# Designing a minibinder for glucose-1-phosphate thymidylyltransferase

The target is glucose-1-phosphate thymidylyltransferase from Streptomycetaceae. Its binding site is a patch of strands bordered by helices and loops.

Target sequence: MKALVVPASGPVLPHVLRGIADAGVVDVGVVVAGPDDGVRTEAGDGSRFGISVTYVPGHQGRAGTLDAVRSAREWLADDDFVLCAGDGFPDGGIGGQLEEFRVRRPAAQIVAARIAGPPPWEVYFFTSALHTAVEAVGPAAGNGPELSDALRWLYDRGLGVTACAGPVRECGEPGGHGSPRGAAEAGSVGG

Starting binder, 63 residues: MLYIVLAEKGDEYFSAKIVDTEDEDEVTLEFEDGSTITVDLDEEEGVYTNEDYRVNLKGAIKI

This is the structural model for those sequences.
């Protein structure tokens, strides 16, 4: 099991790395978009977190989660991995979701927040089946594909795209809504 | 558009897709095994429910 981290612009990277380490994932790739983002200073070699950090060069410009997976292709090889993106990490960690993934092994397992509205983070568990989907949806040129397009490609082929429960729901939810209009798009956080 | 949600039954959660319906007060979900349920808007709680399930559509994931 590897972890691929797409760092946000905020100061959350140490929190994310500690959360990954607490789940027992020690082989961590961190996507870097340039020489000046401070990511290398915050993560170092990972030893202060009890992990091993490999830096993965991302593309210039709009680095999304799909592009991060593409950039990490050689490092990921055929390993299962967790993708962590956005400005935060699930409260209570990802240990339970990782256990669920190890049992079921869908092509993609999406951590769904149990609170109202989209979370500031994205967490996905993938088998190597994702790489076939990423290649099939093509390069991120022009009005190019997003991670959601690769997830849809996997789903349409019956390879398993499932949601799993994330953080415990807080009390005191707001009044009712009608439709799925408030839905979050997969791959919209990050980059 | 495809939307994936969690359907809560007791302490368990099940992955389902939203079947697109025109009725805003009623939503049909299809589970991984192909079975379906219908849930109705509970205006007091702000979620969709039936006898067995509770679903918060704000947690839906678009793919």
């Amino acid at each position: 099991m590897k972890a691929l981290v797409v760092p946000a612009s905020g100061p959350v990277l140490p929190h994310v790395l500690r959360g990954i380490a607490d789940a027992g994932v020690v082989d961590v790739g961190v996507v870097v978009a340039g020489p000046d983002d401070g990511v290398r200073t915050e993560a170092g070699d990972g030893s202060r977190f009890g992990i091993s950090v490999t830096y993965v060069p991302g593309h210039q410009g709009r680095a999304g989660t799909l592009d991060a997976v593409r950039s990490a292709r050689e490092w990921l090889a055929d390993d299962d991995f967790v993708l962590c993106a956005g400005d935060g990490f699930p409260d209570g960690g990802i240990g339970g979701q990782l256990e669920e993934f190890r049992v079921r092994r869908p092509a993609a397992q999406i951590v769904a927040a149990r609170i109202a509205g989209p979370p500031p983070w994205e967490v996905y568990f993938f088998t190597s089946a994702l790489h076939t989907a990423v290649e099939a949806v093509g390069p991120a040129a022009g009005n190019g594909p997003e991670l959601s397009d690769a997830l849809r490609w996997l789903y349409d082929r019956g390879l398993g795209v499932t949601a799993c429960a994330g953080p415990v729901r807080e009390c005191g939810e707001p009044g009712g809504h009608g439709s799925p209009r408030g839905a979050a798009e997969a791959g919209s956080v990050g980059g | 558009m495809l939307y994936i949600v969690l359907a809560e039954k007791g302490d368990e959660y099940f992955s389902a897709k939203i079947v697109d319906t025109e009725d805003e007060d009623e939503v049909t979900l299809e589970f991984e095994d192909g079975s379906t349920i219908t849930v109705d808007l509970d205006e007091e709680e702000g979620v969709y429910t039936n006898e067995d399930y509770r679903v918060n559509l704000k947690g839906a994931i678009k793919i």

All structures and changes in binding described here are computed, and none has been checked by experiment. Each round mutates the working design, the best binder so far. Residues numbered up to 63 here are the binder's, and those above 100 are the target's.

1. Binder Ala60 has no steady target contact, while Ile63 rests against the target's Leu151, Arg152 and Tyr155. With isoleucine in place of Ala60 and glutamate in place of Ile63, would this be a poorer binder? Yes, a far poorer one is predicted, with no reliable placement on the target. A charge probably suits Ile63's largely nonpolar patch badly, though either mutation could be responsible.

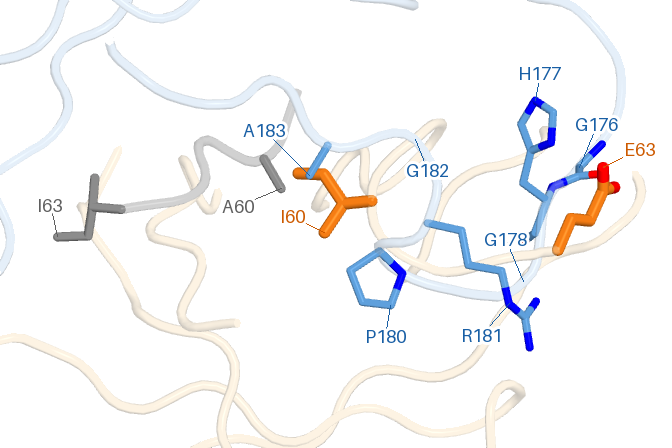
Glu63 and Ile60 overlaid on the earlier pose near target Pro180 and Arg181, with old side chains gray, new ones orange and target residues blue. The close-ups each come from a single predicted structure, whose polar contacts are dashed; the text counts only contacts that most of the models share.

2. Loop residues Glu24 and Gly59 make no lasting contact. Is binding lower or higher with proline in place of Glu24 and asparagine in place of Gly59? Neither; the prediction is essentially the same, and the starting design stays. The binder shifts and Asn59 hydrogen-bonds to the target backbone at Ala113, Ile115 and Gly117, so extra bonds need not bring a gain.

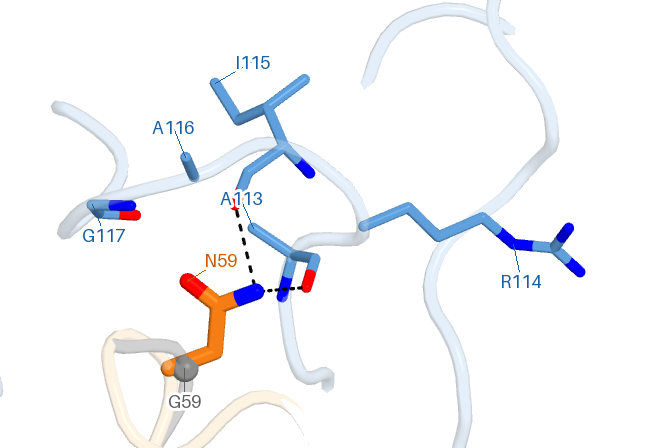
Asparagine in place of Gly59, beside target Ala113 through Gly117.

3. Tyr3 has no steady partner, Lys17 lies against target Tyr155, and Lys62 grazes Ser148. Could leucines in place of Tyr3 and Lys17, with asparagine in place of Lys62, boost affinity? No, predicted binding falls. Leu17 still meets Tyr155, while Ile4 gains Ala163 and Ile63 loses Arg152 in a shifted pose. These contacts reveal no clear cause.

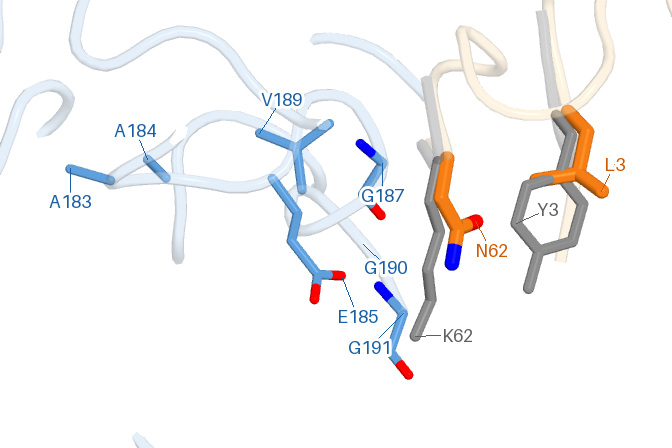
The Asn62 and Leu3 mutations, with target Ala183, Glu185 and Val189.

4. Tyr13 contacts target Arg114 and Ala165, Ser15 meets Thr162 and Ala163, and Ile61 touches Ile110 and Ala112. How would you rate glutamine in place of Tyr13, aspartate in place of Ser15 and tryptophan in place of Ile61? Very harmful, by prediction. No dependable bound arrangement emerges. Tryptophan's bulk or aspartate's charge may fit poorly against the target's strands.

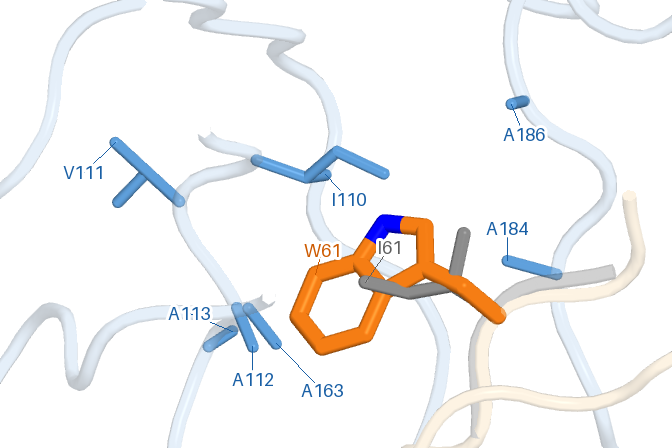
Tryptophan in place of Ile61, overlaid on the earlier pose by target Ile110 and Ala112.

5. Glu8 lacks a steady contact, and Lys17 leans on target Tyr155. Do glutamine in place of Glu8 and valine in place of Lys17 make a weaker binder? No, a stronger one is predicted, and it becomes the working design. The pose shifts, with Val17 on Tyr155 and Gln8 still free. Valine favors strands more than lysine or leucine does, which may help, but its effect cannot be separated from Gln8's.

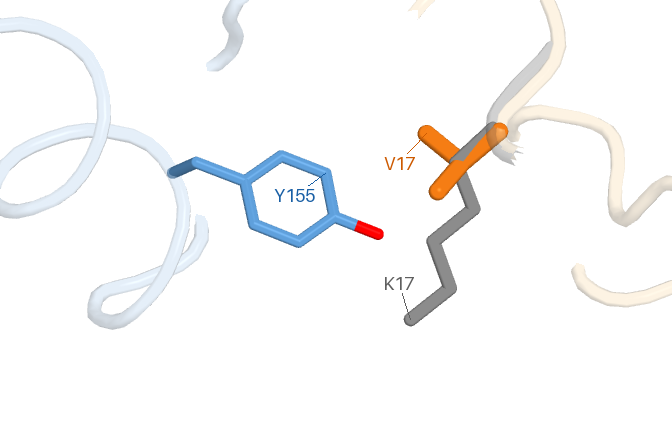
Valine in place of Lys17 beside target Tyr155, with the old binder overlaid on the new pose.

6. Glu44 has no regular partner, and Asn56 brushes target Ala116. What happens with valine in place of Glu44 and phenylalanine in place of Asn56? Modelled binding gets weaker. Phe56 settles against Arg114 as the binder moves. That contact may not repay the cost of putting greasy side chains on loops.

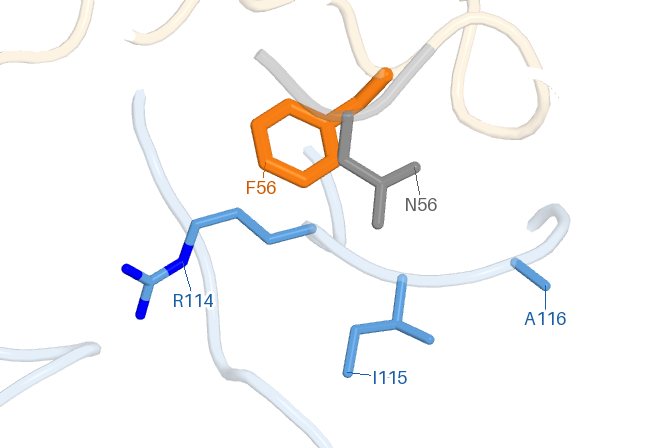
Phenylalanine in place of Asn56, with target Arg114, Ile115 and Ala116.

7. Ser15 hydrogen-bonds to the backbone of target Ala163, while Glu32 forms a salt bridge with Arg104 and touches Thr162. Suppose we had asparagine in place of Ser15 and serine in place of Glu32: would binding be poorer? Yes, it is predicted to be. Asn15 preserves serine's contacts, but Ser32 loses its partners and Leu6 slips off Ala112. The missing salt bridge is a plausible cause.

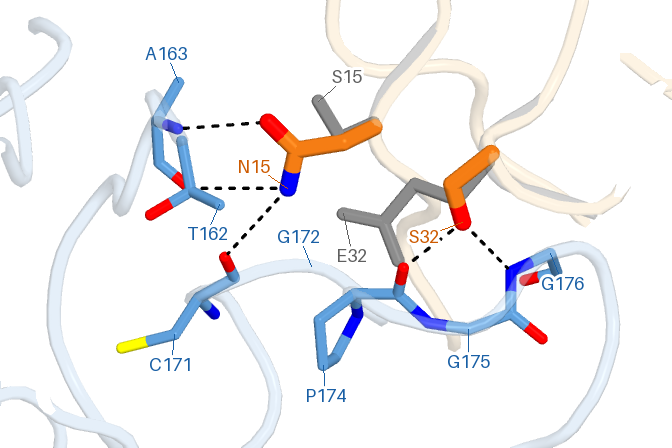
The Asn15 and Ser32 mutations with target Thr162 and Ala163, the old binder overlaid.

8. Gln8 holds no steady contact, whereas Ser15 sits against target Thr162 and Ala163. Is binding lower or higher with valine in place of Gln8 and phenylalanine in place of Ser15? Much lower, as computed. Phe15 keeps those neighbors but loses the hydrogen bond to Ala163, and Ile4 and Leu6 leave Val161 and Cys164, respectively. The ring probably pries this closely fitted region apart.

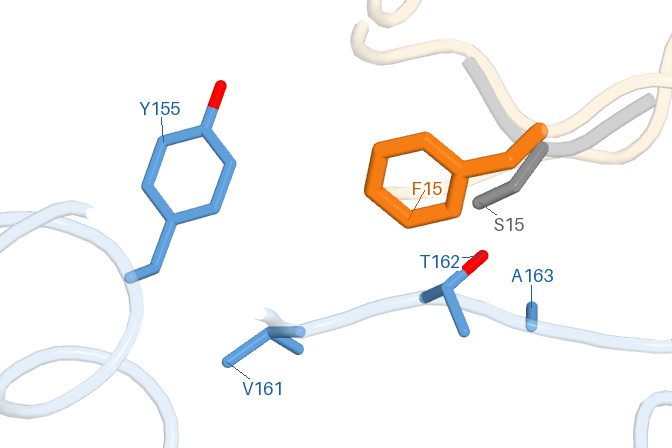
Phenylalanine in place of Ser15, with target Val161, Thr162 and Ala163.

9. Leu2 touches target Arg152 and Tyr155, Asp11 skims Gly175, and Ile61 meets Ile110. Could glutamate in place of Leu2, leucine in place of Asp11 and methionine in place of Ile61 strengthen binding? No, they are expected to reduce it. Glu2 forms a salt bridge with Arg152 and Met61 reaches Ala112, but position 2 loses Tyr155 and Ile63 loses Arg152. Nonpolar packing on this helix may matter more than a charge pair.

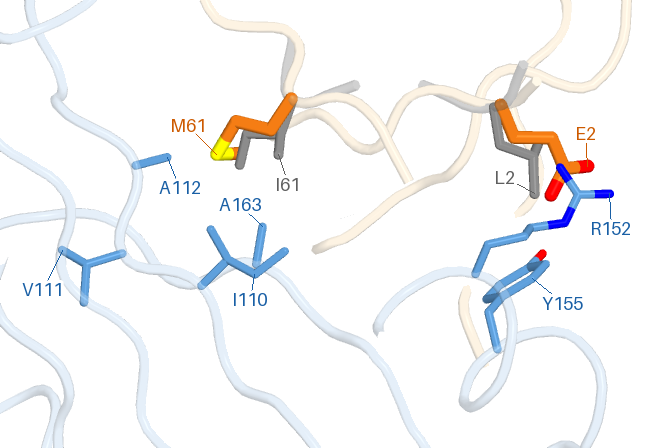
The Met61 and Glu2 mutations, with target Ile110, Ala112, Arg152 and Tyr155.

10. Tyr13 lies against target Arg114 and Ala165, while Val47 and Gly59 lack steady partners. How would you rate aspartate in place of Tyr13, leucine in place of Val47 and asparagine in place of Gly59? Beneficial, by prediction, and all three enter the working design. Asp13 adds a salt bridge to Arg114, Leu47 reaches Ile115, and Asn59 hydrogen-bonds to the backbone of Ala113 and Arg114. Ser15 and Glu32 also gain hydrogen bonds to Thr162. Asn59 brought no gain alongside Pro24 in round 2, so the benefit probably involves the new charge pair, leucine's longer reach or the combination.

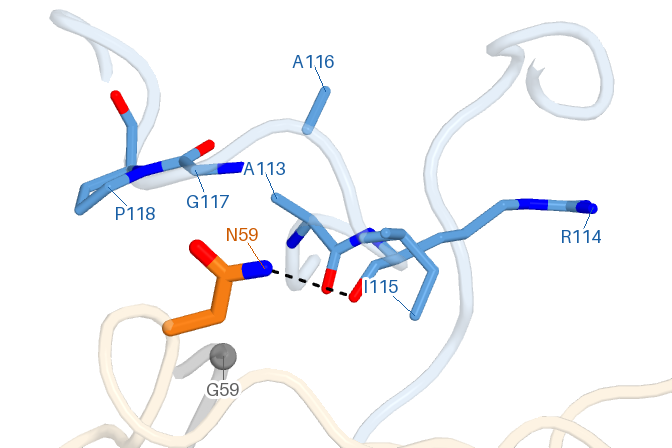
Asparagine in place of Gly59, along target Ala113 through Pro118.

11. Glu26 and Glu51 have no stable contacts, and Arg54 just reaches target Ile115. Do lysine in place of Glu26, aspartate in place of Glu51 and alanine in place of Arg54 weaken the binder? Yes, predicted binding is weaker. The contacts are essentially unchanged and do not explain why.

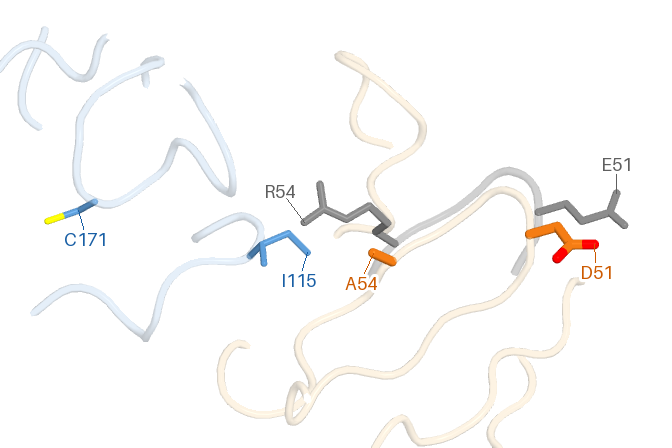
The Ala54 and Asp51 mutations, with target Ile115 and Cys171.

12. Asp13 pairs with target Arg114, Lys58 touches Pro118, and Ile63 covers Leu151 and Tyr155. What happens with proline in place of Asp13, glutamine in place of Lys58 and serine in place of Ile63? Computed binding gets far weaker, and the binder cannot be placed reliably. Proline removes a charge and may disrupt its strand, while serine, like glutamate earlier, probably serves the nonpolar patch poorly.

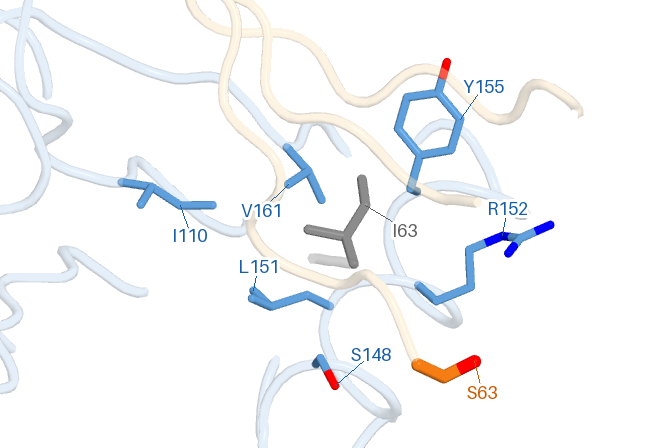
Serine in place of Ile63, overlaid on the earlier pose by target Leu151 and Tyr155.

13. Met1 and Arg54 lightly brush target Arg152 and Ile115, respectively, and Glu24 has no steady partner. With serine in place of Met1, proline in place of Glu24 and alanine in place of Arg54, would this be a poorer binder? No, it is predicted to be about as good, and the working design stays. Contacts hardly change. This tolerance suggests that Ala54 alone does not account for round 11.

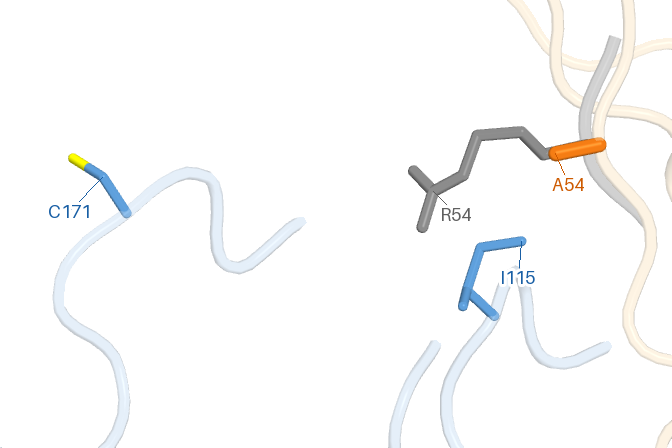
Alanine in place of Arg54, with target Ile115 and Cys171.

14. Leu6 nestles among target Ala112, Arg114, Ala163, Cys164 and Ala165; Glu32 engages Arg104 and Thr162; Arg54 grazes Ile115. Is binding lower or higher with threonine in place of Leu6, glutamine in place of Glu32 and phenylalanine in place of Arg54? Far lower, by prediction. Thr6 scarcely reaches its neighbors, Gln32 loses the salt bridge, and Phe54 finds no partner. Lost packing and lost charge pairing probably both contribute.

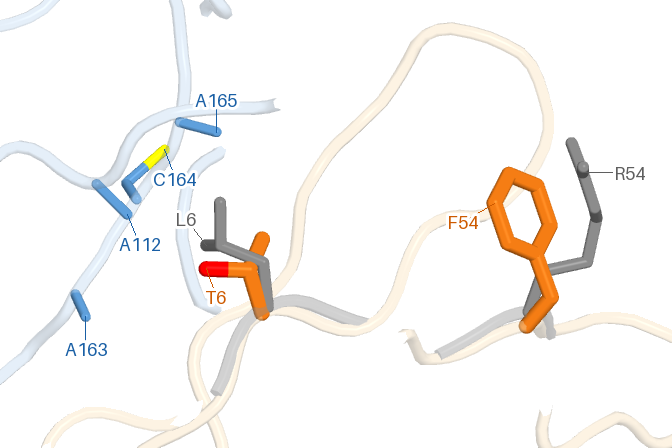
The Thr6 and Phe54 mutations with target Ala112 and Ala163 through Ala165, the old binder overlaid.

15. Neither Glu30 nor Leu41 steadily contacts the target. Could lysine in place of Glu30 and tyrosine in place of Leu41 boost affinity? No, modelled binding stays level, and neither is kept. Tyr41 meets target Gly176 and hydrogen-bonds to His177's backbone, while Ile61 leaves Ile110. Gains on a glycine-rich, possibly mobile stretch may be worth little.

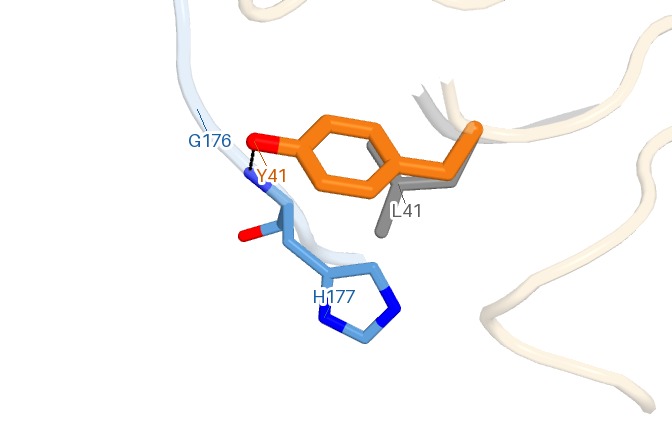
Tyrosine in place of Leu41 by target Gly176 and His177, the old binder overlaid.

16. Leu6 fills the space around target Ala112 and Ala163 through Ala165, Lys58 meets Pro118, and Asn59 bonds to the loop backbone. How would you rate alanine in place of Leu6, valine in place of Lys58 and phenylalanine in place of Asn59? Very harmful, as computed. Ala6 retains only Ala163 and Cys164. Val58 and Phe59 both lie against the loop, but asparagine's hydrogen bonds vanish. As in round 14, shrinking position 6 is a likely contributor.

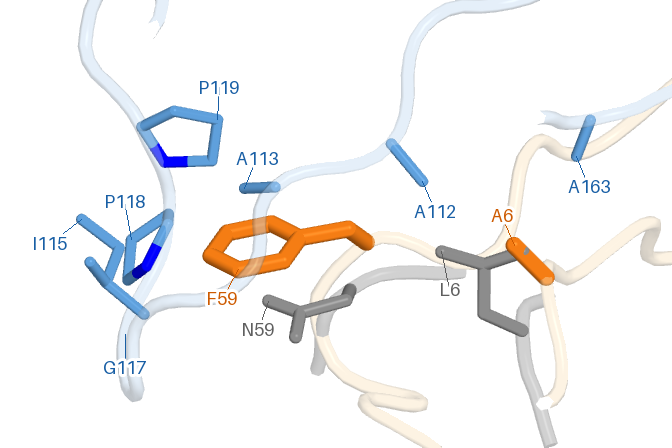
The Phe59 and Ala6 mutations, with target Ala112, Ala113, Ile115 and Ala163.

17. Asp13 and Glu32 pair with target Arg114 and Arg104, and Ser15 hydrogen-bonds to Thr162 and Ala163. Do glycines in place of Asp13 and Glu32, with leucine in place of Ser15, make a weaker binder? Yes, a far weaker one is predicted. Both salt bridges and serine's bonds disappear, and the binder slides toward target Glu170 through Gly175. Those polar contacts probably help hold it in register.

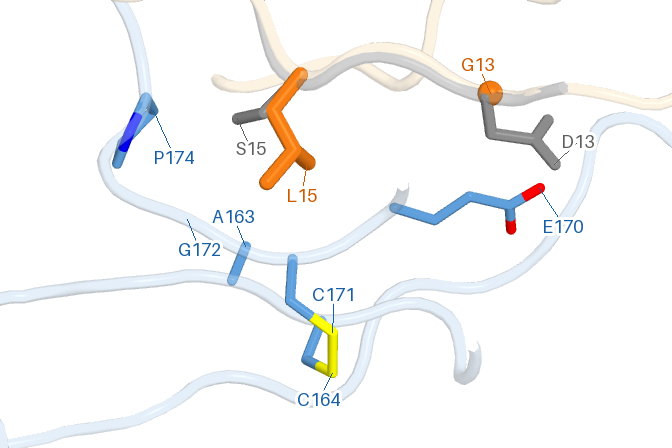
The Leu15 and Gly13 mutations with target Ala163, Glu170 and Cys171, the old binder overlaid.

The best design overall comes from round 10 and is predicted to bind better than the start. It carries Gln8, Asp13, Val17, Leu47 and Asn59.

Final sequence: MLYIVLAQKGDEDFSAVIVDTEDEDEVTLEFEDGSTITVDLDEEEGLYTNEDYRVNLKNAIKI

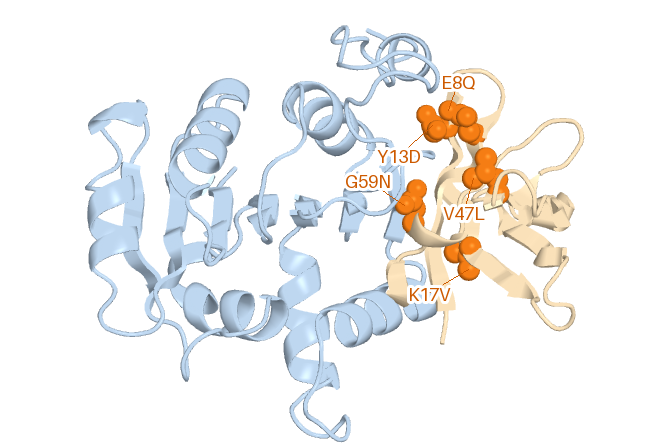
The final complex, with the target pale blue, the binder pale orange and side chains that differ from the start as orange spheres.

Because the mutations come in groups, each position's role is an inference. The predictions favor a nonpolar binder face: Ile4, Leu6 and Ile61 against the target's strands, and Leu2, Val17 and Ile63 around its Tyr155. They also favor a small hydrogen-bonding residue at position 15, and acids at 13 and 32 facing target Arg114 and Arg104. Along the target loop around Ile115, they favor leucine at 47 together with asparagine at 59.

The predictions argue against shrinking Leu6, making positions 2 or 63 polar, putting bulk or charge at 15, enlarging Ile61 and removing either acid. Extra contacts at the rim are not in themselves a sign of stronger predicted binding.